Nanobody substitutions against a DUF6898 domain-containing protein

Target, a DUF6898 domain-containing protein from Alphaproteobacteria: MRRHKDVHLHEVLFEFRRVGNAVKVCAIDPVTRLEITMVAPISADREAMIRLAKRKLSYVINKKMKEKMAPE

Starting nanobody, numbered sequentially along the chain: QLQLVESGGGLVQPGGSLRLSCEASGFTFSDLHFGWYRQAPGKQRELVAFITTLGSTYYADSVKGRFTISRDNAKNTVYLQMNSLRPEDTAIYYCAAVRAGSPDFRLYWGKGTPVTVSS

Computed backbone of the complex, before any changes:
């Protein structure tokens, strides 16, 4: 059986905390220890928040790797 | 200054269990993420288990179902319960901490506690 896999992130930890009428969403990559936090309305779709948090974390990880490897 | 002191390592037979402890001091414990890492002779240090400030956990595939990471904020202590131990789990086990939300993502390391699983 063939599987599609996101080669940028293997396993990401997600935490959801209600803060008033909003949800604080934290995504953490245990390997790099990089994390992002975003805030969404309590009514926001959970799968959409997970996808968005993954994209933001991927961007941060890739940006950090570029900065580390950049000439000068 | 953040200090991490591991204990609970030792010699155990295959199939046995050990509980490792890591006591942290010198920083607000509830602001730290923790990881257990291990290094076998001739191998690179690898992440075994990770726990966030809110208790979310990650495990390496090789230990899933056998190892459990936990934290006790009242005792400033992180644990690694290791069950169904195998000879390939033999390594020096290190507790490590990182400040949640810190931009430098620097790990602070303990001295390590050796675990030997003899066949």
């Amino acid at each position: 059986m063939r599987r599609h896999k996101d080669v940028h992130l293997h396993e990401v930890l997600f935490e959801f905390r209600r803060v008033g009428n909003a949800v604080k969403v934290c995504a953490i990559d245990p390997v790099t220890r990089l994390e992002i936090t975003m805030v969404a309305p309590i009514s926001a779709d959970r799968e959409a928040m997970i996808r968005l948090a993954k994209r933001k974390l991927s961007y941060v990880i890739n940006k950090k790797m570029k900065e580390k490897m950049a000439p000068e | 200054q953040l200090q991490l002191v591991e204990s609970g390592g030792g010699l155990v037979q295959p199939g046995g269990s050990l509980r490792l402890s890591c006591e942290a001091s010198g920083f607000t414990f509830s602001d730290l993420h923790f990881g257990w890492y291990r290094q076998a002779p001739g191998k690179q240090r690898e992440l075994v288990a990770f726990i966030t400030t809110l208790g979310s956990t990650y495990y390496a595939d090789s230990v899933k179902g056998r190892f459990t990471i936990s934290r006790d904020n009242a005792k400033n202590t992180v644990y690694l319960q290791m069950n169904s131990l195998r000879p390939e789990d033999t390594a020096i086990y290190y507790c490590a901490a990182v400040r949640a939300g810190s931009p430098d993502f620097r790990l602070y390391w303990g001295k390590g506690t050796p675990v030997t699983v003899s066949s």

All structures and binding effects here are predictions, not measurements, and may be mistaken.

1. H33Q, in CDR1, makes the nanobody far less likely to bind, by the model. His33 hydrogen-bonds to target Glu35, whereas the glutamine variant cannot be placed reliably on the target. Glutamine can donate hydrogen bonds too, so the shape or rigidity of the histidine ring may matter as well. The starting design remains the current lead.

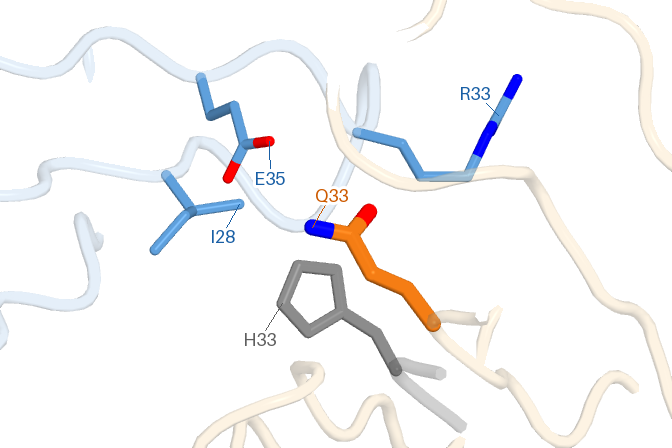
H33Q, with the old side chain in gray, the new one in orange, and target Ile28, Arg33 and Glu35 in blue. These views use one predicted model apiece and draw its polar contacts as dashes; some don't hold up in repeat predictions, and the text doesn't count them.

2. With G101R, in CDR3, the model finds binding more likely. The backbone hydrogen bond to target Glu35 survives, although the new arginine sits near the like charge of target Arg17. Elsewhere, nanobody Leu54 and Ser56 gain hydrogen bonds to target Glu15 and Phe14, respectively, and nanobody Phe105 settles against target Arg33. These gains may outweigh any repulsion. This variant becomes the current lead.

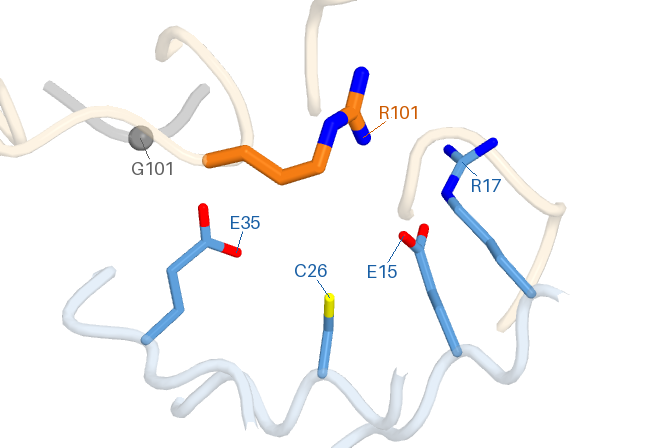
G101R beside target Glu15, Arg17, Cys26 and Glu35.

3. F50I, in CDR2, leaves the design much less likely to bind in the prediction, and is dropped. Phe50 lies against target Leu13, Ile28, Pro30 and Arg33; with isoleucine, no dependable complex emerges. Isoleucine is also hydrophobic, so this patch probably needs the reach and flat face of the ring.

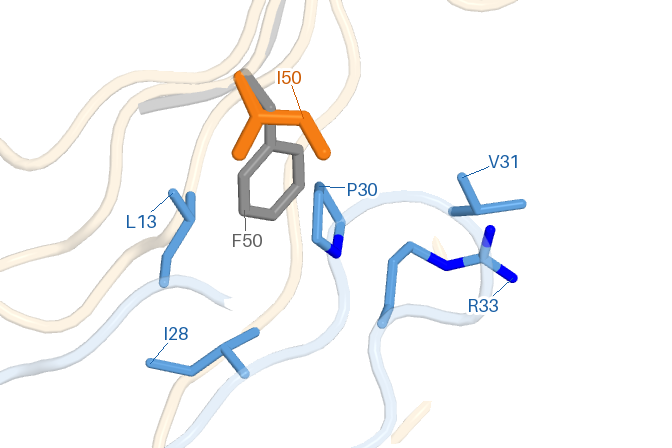
F50I laid onto the earlier design's pose, near target Leu13, Ile28, Pro30 and Arg33.

4. T52R/R99K changes CDR2 and CDR3, and the model rates binding far less likely. Thr52 touches target Leu13 and hydrogen-bonds to target Glu15, while nanobody Arg99 only grazes target Glu35. The variant has no trustworthy binding geometry. Crowding by the long arginine at 52 is plausible, but the two effects cannot be separated. Neither substitution is kept.

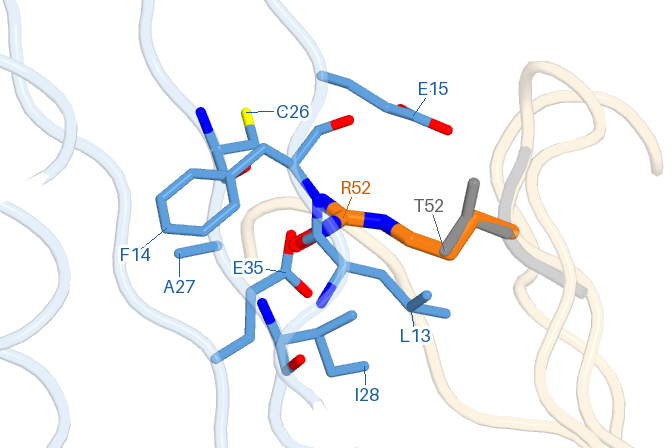
T52R among target Leu13, Glu15, Ile28 and Glu35.

5. S56A/V98T, in CDR2 and CDR3, is about as likely to bind as the current lead, by the model. Position 56 trades a hydrogen bond to the backbone of target Phe14 for nonpolar contact with target Leu13. Thr98 rests on target Arg33 as the similarly shaped valine does, and nanobody Arg101 gains contact with target Arg17. The changes may roughly cancel, and the pair is not adopted.

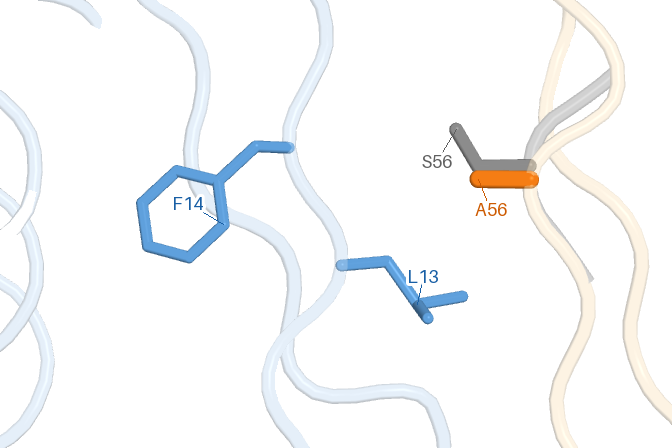
S56A next to target Leu13 and Phe14.

6. S30T/S56A, in CDR1 and CDR2, raises the predicted likelihood of binding. Ala56 again gives up the hydrogen bond to target Phe14 and leans on target Leu13, while neither serine nor threonine at 30 keeps steady contact with the target. The contacts do not explain why this pair does better than the previous one, and neither substitution is tested alone. Both enter the current lead.

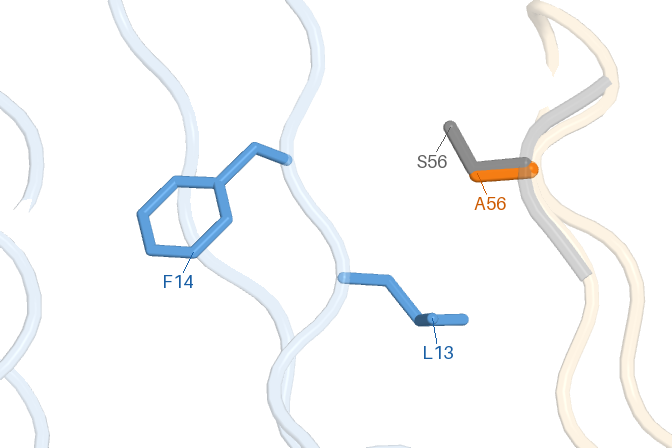
S56A shown with target Leu13 and Phe14.

7. T57V, in CDR2, leaves the modelled chance of binding essentially unchanged. Thr57 only brushes target Glu11 and Leu13, and valine brushes Leu13 alone. Replacing the hydroxyl with a methyl probably matters little this close to the edge of the interface. The current lead keeps threonine.

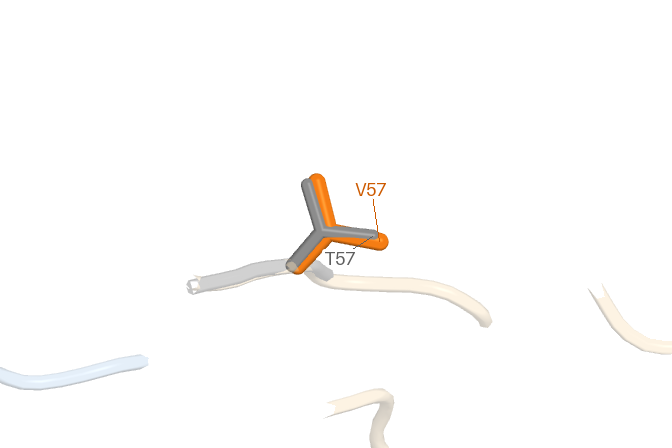
T57V, with no target residue near enough to be drawn.

8. After F105K, in CDR3, the design is more likely to bind, by the model. Phe105 lies against target Arg33, Leu34 and Lys64. Lysine loses the last two contacts, keeps the packing and backbone hydrogen bond with Arg33, and reaches along target Glu35 to form a salt bridge. Pairing with that carboxylate seems to be worth more than the aromatic packing it replaces. F105K is carried forward.

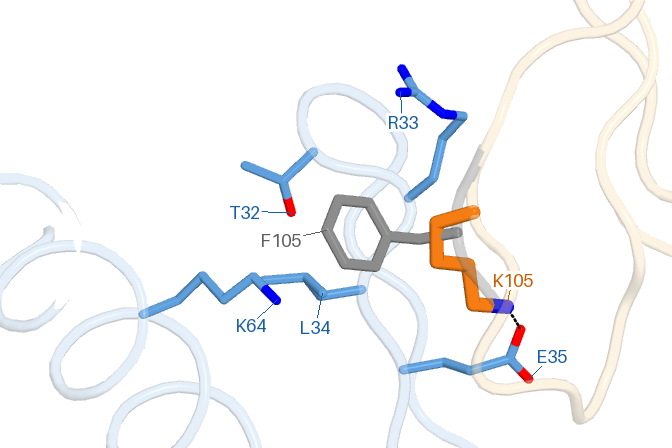
F105K with target Arg33, Leu34, Glu35 and Lys64.

9. T57I makes predicted binding neither more nor less likely to any clear degree. The CDR2 threonine skims target Leu13, and the larger isoleucine skims both Leu13 and Glu11. As with valine, the added hydrophobic surface apparently finds little to bury against. The current lead stands.

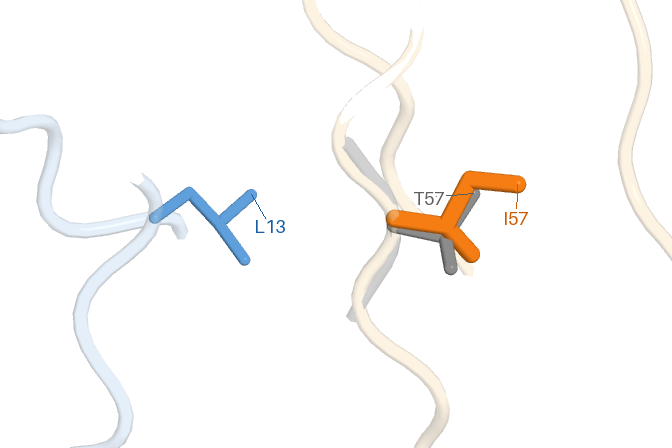
T57I near target Leu13.

10. K105G lowers the likelihood of binding in the model. Glycine preserves the CDR3 backbone hydrogen bond to target Arg33, but has no side chain to rest on Arg33 or pair with target Glu35. This suggests that the lysine side chain contributes in its own right, though glycine may also loosen the loop. Lys105 stays.

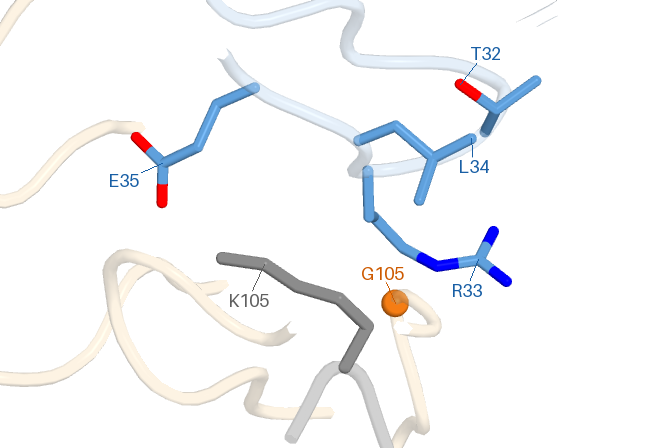
K105G alongside target Thr32, Arg33, Leu34 and Glu35.

11. T52F/K105Y, in CDR2 and CDR3, is judged by the model far less likely to bind. It removes both the hydroxyl that can bond to target Glu15 and the charge that pairs with target Glu35, and no convincing complex is found. Either loss, or the bulk of the new rings, could be responsible. The pair is discarded.

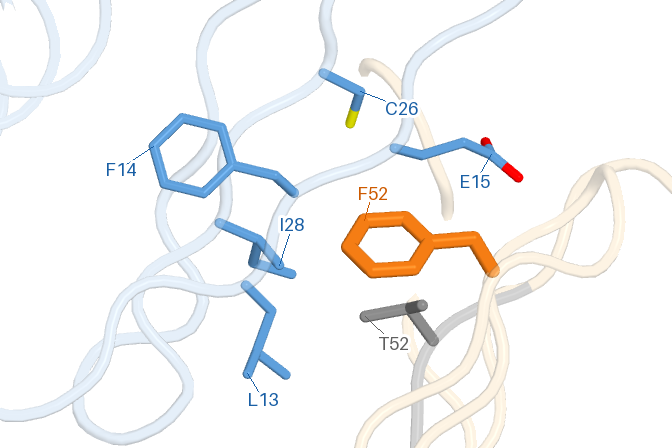
T52F among target Leu13, Phe14, Glu15, Cys26 and Ile28.

12. With T52M, binding is predicted to be less likely. Methionine touches target Leu13, Glu15 and now Ile28, but lacks threonine's hydrogen bond to Glu15. Nanobody Phe50 also trades contact with target Arg33 for Ile28, and nanobody Lys105 no longer lies against target Glu35. A small polar residue seems to suit this CDR2 site, which would also fit the variants containing T52R and T52F. Thr52 is retained.

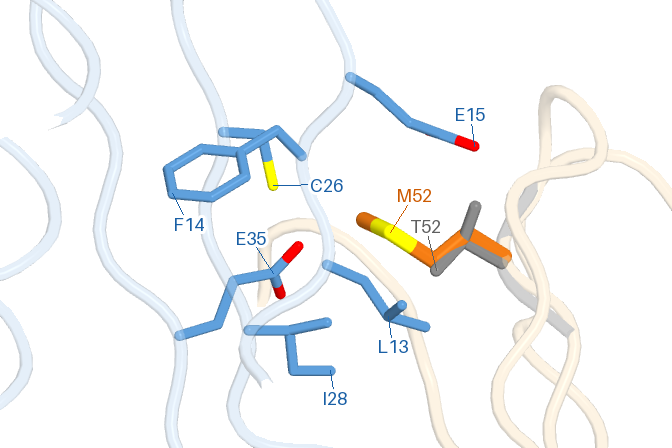
T52M with target Leu13, Glu15, Ile28 and Glu35.

13. L54K, in CDR2, is less likely to bind, according to the model. Lysine keeps leucine's backbone hydrogen bond and packing with target Glu15 but loses contact with target Arg17, and nanobody Thr53 loses its hydrogen bond to that arginine. The new positive charge may push Arg17 away, and no salt bridge to Glu15 appears in return. Leucine stays.

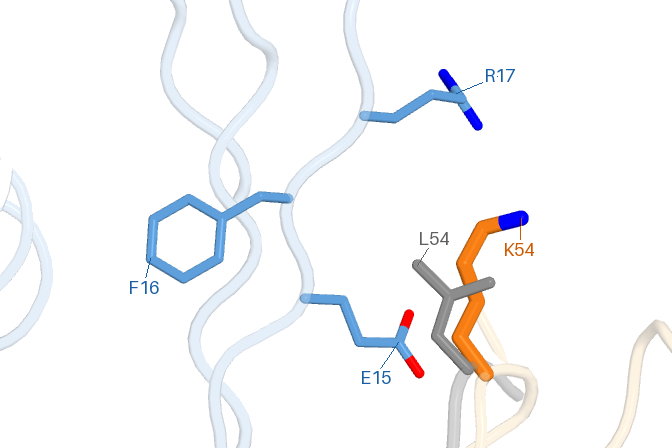
L54K beside target Glu15, Phe16 and Arg17.

14. F50W reduces the computed chance of binding. In the current lead, Phe50 contacts target Leu13, Pro30 and Arg33; tryptophan holds on to Pro30 and Arg33 but loses Leu13. An aromatic ring appears to preserve much of the fit, though the larger one may not sit as neatly. The substitution is not kept.

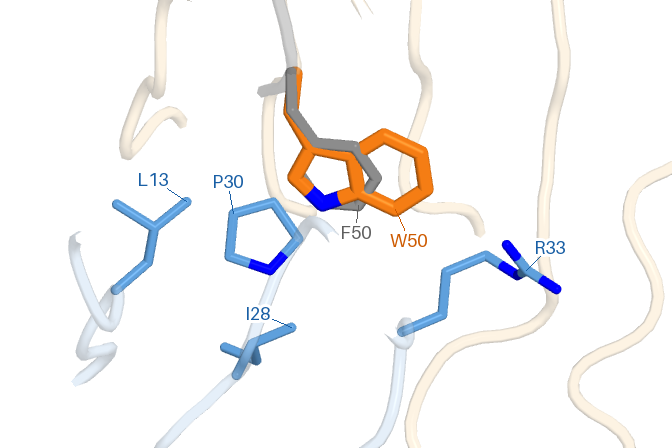
F50W with target Leu13, Ile28, Pro30 and Arg33.

15. Y58V, in CDR2, makes binding less likely, by the model. Tyrosine and valine both touch target Glu11, Leu13 and Pro30, so the contact partners alone do not explain the result. The smaller valine may simply cover less of the same surface. Tyr58 remains.

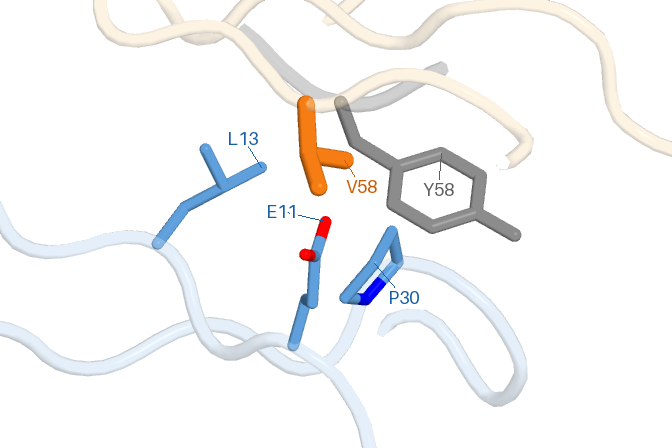
Y58V near target Glu11, Leu13 and Pro30.

16. For L54G, the prediction is a design less likely to bind. Glycine keeps the backbone hydrogen bond to target Glu15 but loses leucine's packing on Glu15 and Arg17. Nanobody Thr52 also loses its packing on target Glu15, and nanobody Thr53 its hydrogen bonds to it. Together with L54K, this suggests that leucine helps hold CDR2 and its partners in position. The current lead is unchanged.

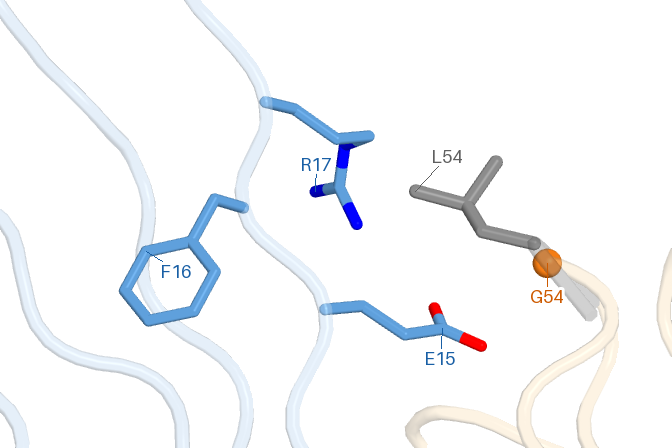
L54G next to target Glu15, Phe16 and Arg17.

17. F50D comes out of the model far less likely to bind and is set aside. The ring that covers target Leu13, Pro30 and Arg33 is gone, and the variant's placement is too uncertain to read contacts from. Although target Arg33 offers an opposite charge, a short carboxylate is probably a poor match for this otherwise nonpolar patch.

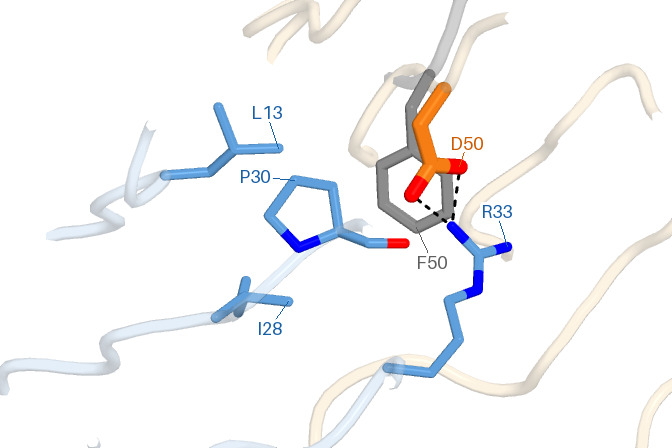
F50D among target Leu13, Ile28, Pro30 and Arg33.

The best design overall is the one from trial 8, carrying S30T/S56A/G101R/F105K. By the model, it is far more likely to bind than the starting nanobody, and its interface is predicted with confidence.

Final sequence: QLQLVESGGGLVQPGGSLRLSCEASGFTFTDLHFGWYRQAPGKQRELVAFITTLGATYYADSVKGRFTISRDNAKNTVYLQMNSLRPEDTAIYYCAAVRARSPDKRLYWGKGTPVTVSS

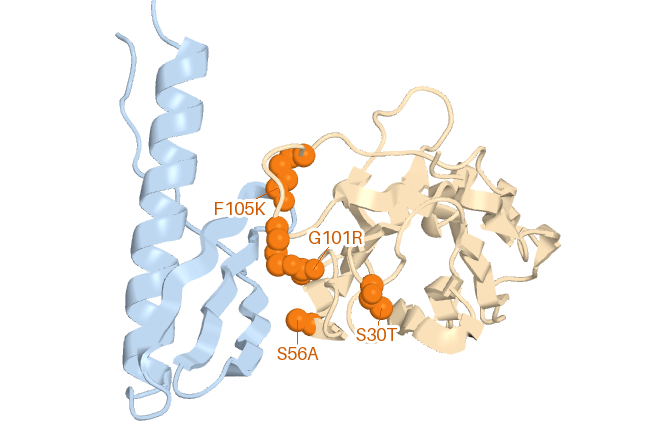
The whole final complex, with the target in pale blue, the nanobody in pale orange, and side chains that differ from the start as orange spheres.

The predictions favor a binder that covers the target's nonpolar Leu13, Ile28 and Pro30 while supplying polar partners for its Glu15 and Glu35. On the nanobody, phenylalanine at 50 and tyrosine at 58 provide broad rings for the nonpolar patch. Around target Glu15 and Arg17, the favored arrangement is a small hydrogen-bonding threonine at 52 and an uncharged, hydrophobic leucine at 54, with Thr53 bonding to both target residues. Target Glu35 is best served by histidine at 33, the backbone of arginine at 101, and a salt-bridging lysine at 105.

Other modelled contacts are less well explored. Nanobody Leu47 meets target Pro30, nanobody Lys64 pairs with target Glu11, and nanobody Val98 and Leu107 rest on target Arg33. Nanobody position 57 accepts valine or isoleucine with no clear effect. The predictions argue against glutamine at 33, a smaller, charged or oversized residue at 50, long or bulky side chains at 52, lysine at 54, and trimming back the side chains at 54, 58 or 105.